Q: What surface does the binder cover?

A: A helical face and neighbouring loops of the addiction module toxin RelE from Methanosphaera stadtmanae. Every structure here is computed, and each effect on binding is calculated rather than measured.

Q: The target sequence is MIKKDEFTFQNFKGFDKDLRNIRKKCPSLDEDLKGFKAALTVDIKHNAYRVPTNTEKYSKVNKIHSKHYNAYVCKRFRCMESNKGAGQTPFRLTFIYNAEESIIYFIQFYFKGNAEKEDFSKLKTAINILEKKYYY

The starting binder, a 72-residue minibinder, is QAGLSPAELAYFREFQRRMDEFRAMGLNSVELNVAVDRLEIEFNAQGIEPSEELRELMAAEENAIFREVLAQ

Here is the predicted structure of the unmutated complex.
């Protein structure tokens, strides 16, 4: 099944908006996001090109899936300038993964104390947009 | 203070030893993020459910090493 060695990361517009809010609480965000992408890539590669959900870091959003895409939440985003460690951080990040194309789309980024939870509506909307390219 | 069980203390000492190995490798922040991520996954696979005190001590170790790299 191994097709590509490199992963493509793209942001939905809502994610870029979320970054502005997260930057207020995480001054090192740009560097931390680089590290997160690198770690996510390694994690997927070491798990047969699947997001490893047998750890406390990633959970699958079971209600949100399609033929080519699955949705996940990451509960451990490291902010180097936070006074809390990765296991204690309130940061949550959602993404949608296409294993065949090796593409990851970031959808939401939120601070657990300031935002409710993963937004199923946003994830459903994102998957519907992305699946359109397979039909038209 | 000494709230860690002997098993938790051994776990924490090994975590500290691995952090010292990372320090010796001269990793940049991106490389360090990957290394610490893989270590956390390895440690989670051991099946020990860390107490809140142990989690806080491990987080402090992680914060220390990342702050050292940021000071570079």
């Amino acid at each position: 099944m191994i097709k590509k060695d490199e992963f493509t990361f793209q942001n939905f517009k809502g994610f870029d908006k979320d970054l502005r809010n997260i930057r207020k609480k995480c001054p090192s965000l740009d560097e931390d996001l680089k590290g997160f992408k690198a770690a996510l890539t390694v994690d997927i590669k070491h798990n047969a090109y699947r997001v490893p959900t047998n750890t406390e870091k990633y959970s699958k959003v079971n209600k949100i899936h399609s033929k080519h895409y699955n949705a996940y939440v990451c509960k451990r985003f490291r902010c180097m300038e936070s006074n809390k460690g990765a296991g204690q951080t309130p940061f949550r990040l959602t993404f949608i993964y296409n294993a065949e194309e090796s593409i990851i789309y970031f959808i939401q980024f939120y601070f657990k104390g300031n935002a409710e939870k993963e937004d199923f509506s946003k994830l459903k909307t994102a998957i519907n947009i992305l699946e359109k390219k397979y039909y038209y | 203070q000494a709230g860690l069980s002997p098993a938790e203390l051994a776990y924490f000492r090994e975590f500290q030893r691995r952090m010292d190995e990372f320090r010796a490798m001269g990793l940049n922040s991106v490389e360090l993020n990957v290394a610490v991520d893989r270590l956390e996954i390895e440690f989670n696979a051991q099946g020990i459910e860390p107490s809140e005190e142990l989690r806080e001590l491990m987080a402090a170790e992680e914060n220390a090493i990342f702050r050292e790299v940021l000071a570079q």

Binder V34 rests on target A38, A39 and V42, while binder N63 grazes the S82–G85 loop. Would you keep or drop V34F with N63E?

A: Drop it; predicted binding suffers greatly, and no reliable pose emerges. Phenylalanine may be too bulky, though either replacement could be responsible.

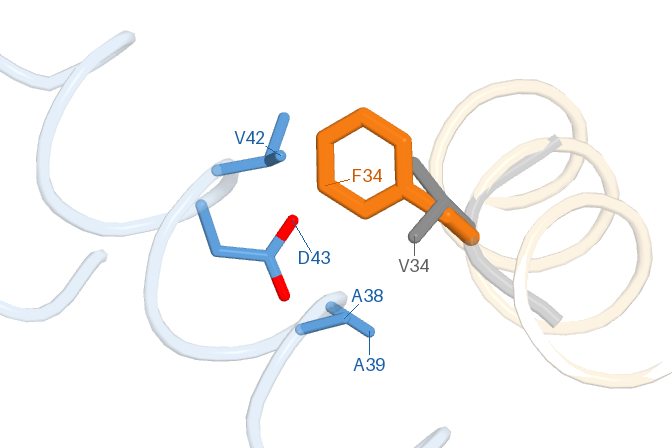
V34F laid onto the earlier pose by target A38, A39 and V42, with the old side chain gray, the new orange and target residues blue. The close-ups each come from a single predicted structure, whose polar contacts are dashed; only those that persist from model to model count as bonds in the text.

Q: Binder A59 lies against target G85. Is A59D a weaker or stronger partner?

A: Stronger, the prediction says, so it becomes the incumbent. Aspartate keeps that contact, while binder N63 gains a hydrogen bond to target R78 and binder L70 leaves M80. Negative charge may suit this arginine-bearing region.

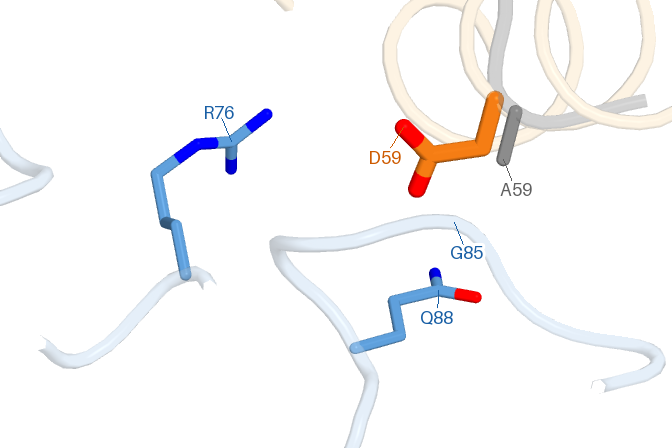
A59D with target R76, G85 and Q88.

Q: Binder R38 touches target V42 and H46 and forms a salt bridge with D43. Does R38F push affinity up or down?

A: Far down in the model, with no trustworthy pose. An aromatic ring cannot pair with D43, which probably matters.

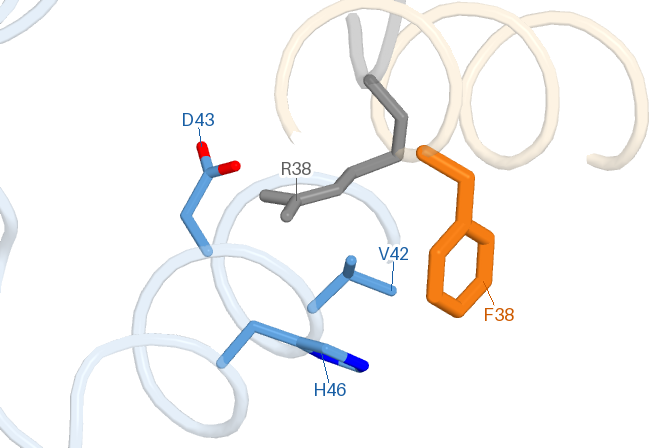
R38F with target V42, D43 and H46.

Q: Binder S29 hydrogen-bonds to target E31 and touches M80. Give me a call on S29V plus R38L, at the arginine facing D43: keep, cut, or indifferent?

A: Cut; computed binding worsens sharply and the pose is uncertain. Both replacements remove polar partners of target acids, so the blame cannot be divided.

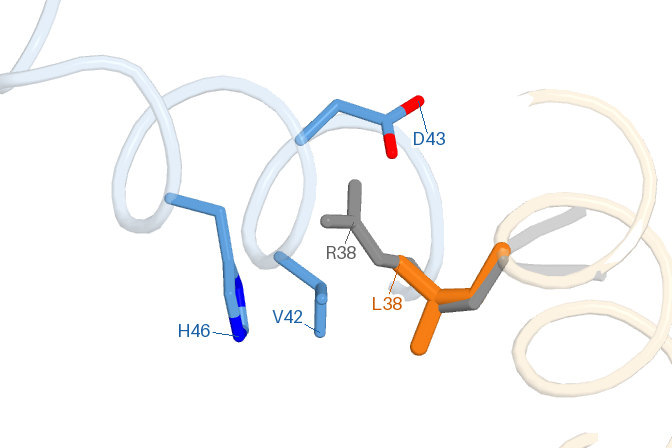
R38L laid onto the earlier pose by target V42, D43 and H46.

Q: Binder M19 has no lasting target contact, and D59 touches target G85. With M19F and D59N, do we lose affinity?

A: Yes, predicted affinity falls. F19 stays out of contact, while N59 keeps G85 and adds a hydrogen bond to target Q88. The lost charge may outweigh that bond, or F19 may disturb the binder's fold.

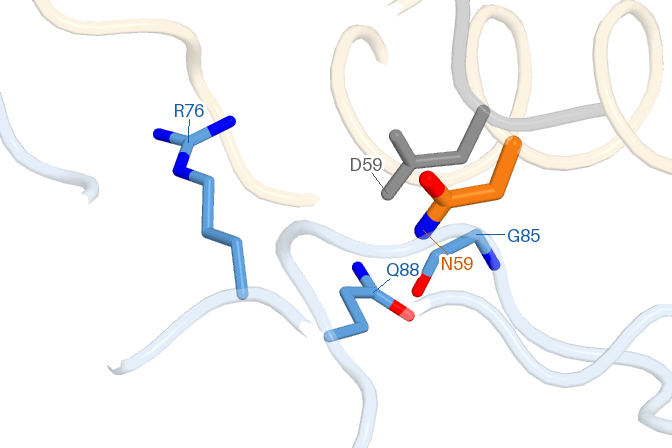
D59N with target R76, G85 and Q88.

Q: The incumbent's L70 leans on target E81. Evaluate L70A: better, worse, or equivalent?

A: A worse binder, as modelled. Alanine touches target M80 instead, and presumably covers less of the loop.

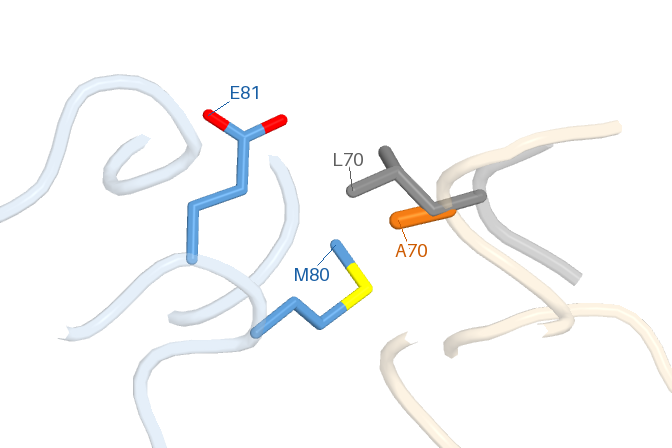
L70A with target M80 and E81.

Q: Binder N33 sits on target G35, and R38 pairs with D43. Keep or drop N33Q with R38D?

A: Drop it; expected binding suffers badly, without a dependable pose. Aspartate probably repels D43, though the longer glutamine may also contribute.

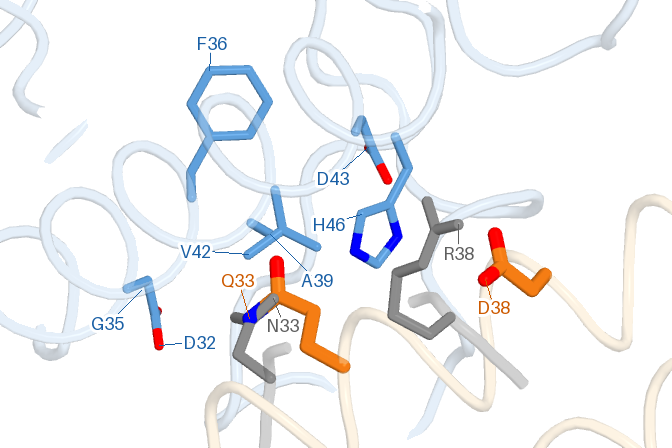
N33Q and R38D with target G35, V42, D43 and H46.

Q: Binder S29 bonds to target E31, and L70 touches E81. Is S29A with L70K weaker or stronger?

A: Much weaker, it appears from the prediction, which finds no convincing pose. Losing serine's hydroxyl or leucine's nonpolar bulk could each explain it.

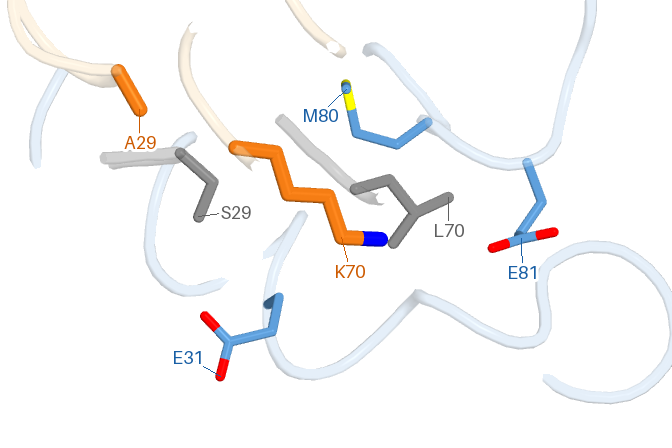
S29A and L70K with target E31, M80 and E81.

Q: The incumbent's E40 forms a salt bridge with target R76. What is your opinion of E40D: affinity up or down?

A: Neither, by the calculation, so the incumbent stays. The shorter acid only brushes R76 and R78, and the binder's N63–R78 and L70–E81 contacts disappear. Perhaps a nearby negative charge is enough.

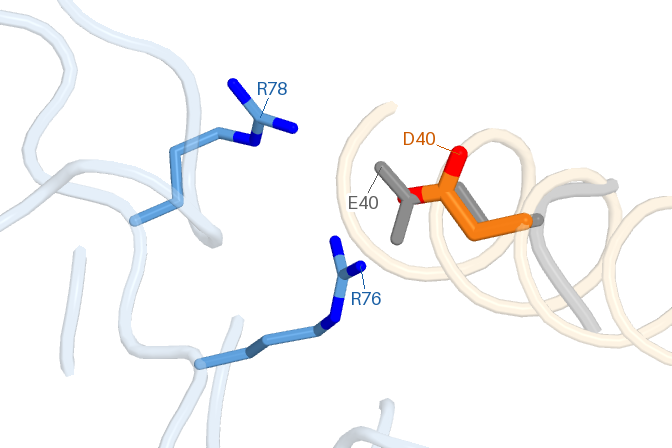
E40D with target R76 and R78.

Q: Binder N63 hydrogen-bonds to target R78 and the N83 backbone. Your call on N63F?

A: Cut; predicted binding worsens greatly. The ring settles against target S82 and A86 but cannot make either hydrogen bond, suggesting that this loop prefers a polar partner.

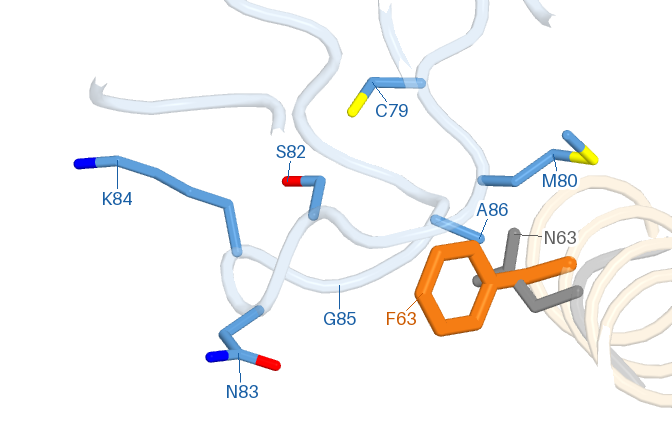
N63F with target S82, N83 and A86.

Q: Binder I41 skims target D43 and T55, and R67 bonds to the S82 backbone. Do I41A and R67H cost affinity?

A: No, modelled affinity is about the same, and the incumbent stands. A41 makes no lasting contact, while H67 bonds to the backbones of target M80 and S82, plausibly filling arginine's role.

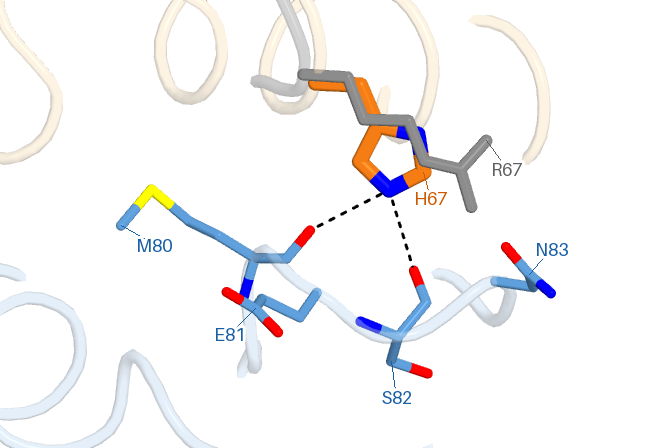
R67H with target M80, E81 and S82.

Q: Binder E40 pairs with target R76, and R67 with the S82 backbone. How does E40S with R67V compare?

A: It is predicted to be a far worse binder. Neither new residue holds a target contact. The earlier variants here retained an acid at 40 and a hydrogen-bond donor at 67, so losing either or both may be the cause.

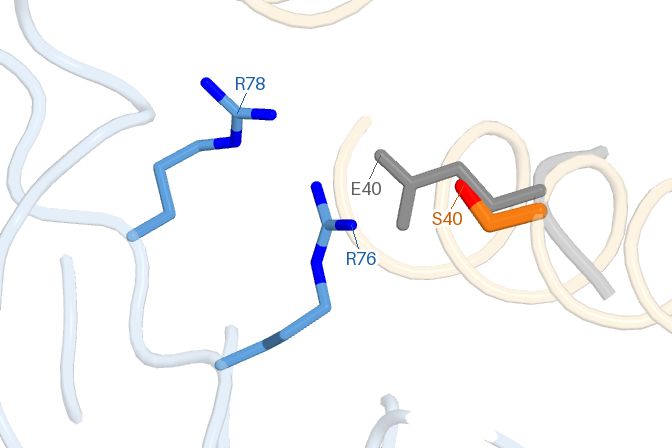
E40S with target R76 and R78.

Q: Back to binder V34, on target A38, A39 and V42. Keep or drop V34A?

A: Drop it; computed binding suffers heavily, and no pose is credible. Removing just two methyl groups probably leaves this nonpolar patch underfilled.

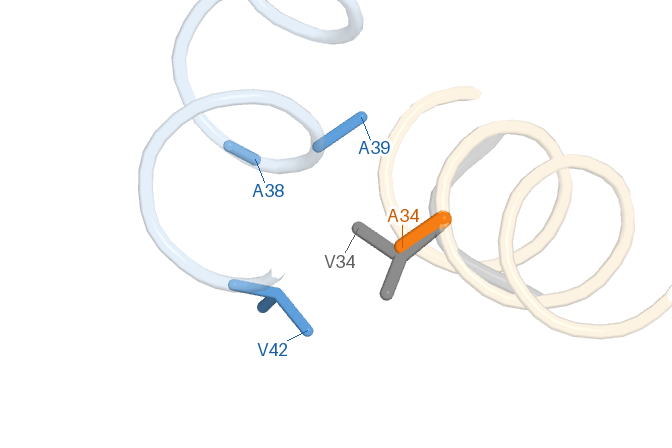
V34A laid onto the earlier pose by target A38, A39 and V42.

Q: Binder N33 touches target G35, and N63 bonds to R78 and N83. Is N33D with N63D weaker or stronger?

A: Far weaker in the prediction, with the pose unresolved. Burying a charge against G35 could be costly, but neither replacement is isolated.

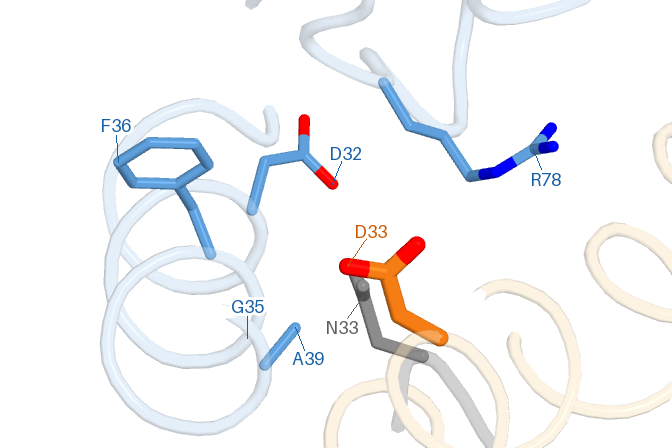
N33D laid onto the earlier pose by target D32, G35 and F36.

Q: Binder D37 touches target A39 and pairs with K57, close to the like-charged D43; binder N44 has no regular contact. Do D37E and N44R move affinity up or down?

A: Up, by the model, making this the incumbent. E37 keeps those interactions and also packs against V42 and D43, while R44 reaches target T55. Binder I41 gains H46, although R38 loses V42 and its D43 salt bridge. The longer side chains may cover more surface, but neither earns the credit alone.

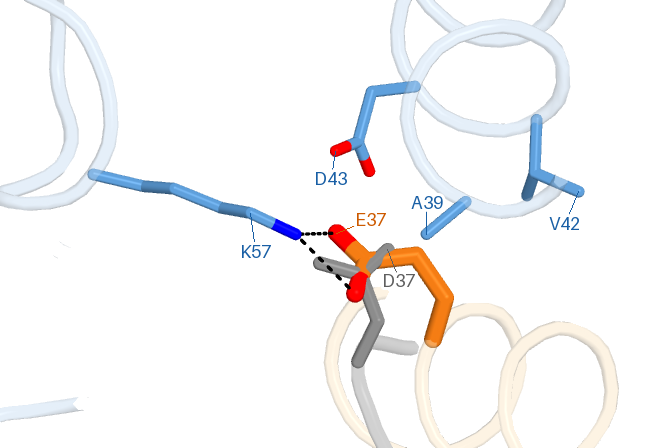
D37E with target A39, V42, D43 and K57.

Q: Binder R55 forms a salt bridge with target E56, near R76. Binder N63 now bonds to the N83 backbone and touches K84 and G85. Your call on R55Y with N63D?

A: Cut; predicted binding worsens. Y55 has no sustained contact, while D63 pairs with target R78 and bonds to the G85 backbone. Those gains may not repay the lost E56 bridge, though D63 could itself be unfavorable.

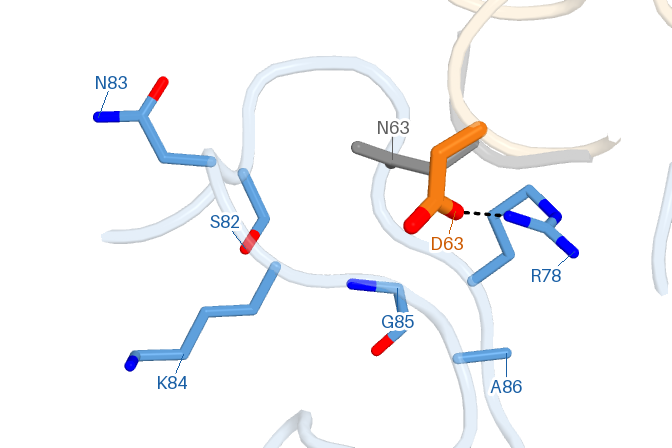
N63D with target R78, N83 and G85.

Q: Which design is best overall?

A: The one carrying A59D, D37E and N44R. It is predicted to bind far better than the start, with a confidently modelled interface.

Its sequence is QAGLSPAELAYFREFQRRMDEFRAMGLNSVELNVAVERLEIEFRAQGIEPSEELRELMDAEENAIFREVLAQ

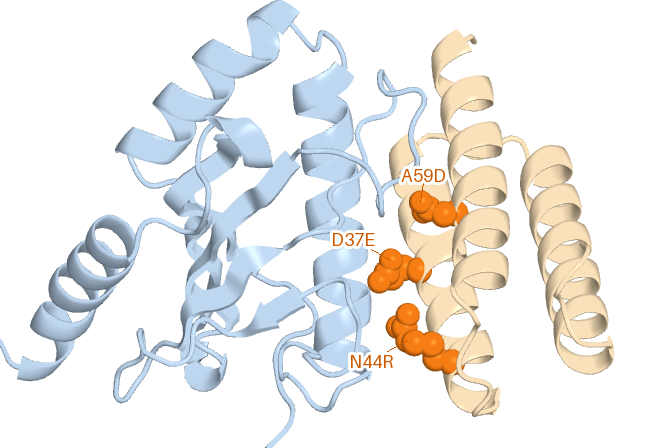
The final complex, target pale blue and binder pale orange, with side chains that differ from the start as orange spheres.

Q: What does this target want from a binder?

A: The predictions favor a compact nonpolar valine at binder position 34, against target A38 and V42, and leucine at 70, against M80 and E81. They favor aspartate at 59, asparagine at 63 for the loop backbone, and E37 toward target K57 together with R44 toward T55. Arginine at 38 is favored over phenylalanine, although the best design does without its salt bridge.

Evidence from paired replacements, which is less certain, supports S29, N33, R55, an acid at 40 and a hydrogen-bond donor at 67. Binder V30, E62 and F66 also contact the target but are untested. The predictions argue against shrinking 34 or 70, putting phenylalanine at 38 or 63, and stripping polar partners from the target's charged side chains and loop backbone.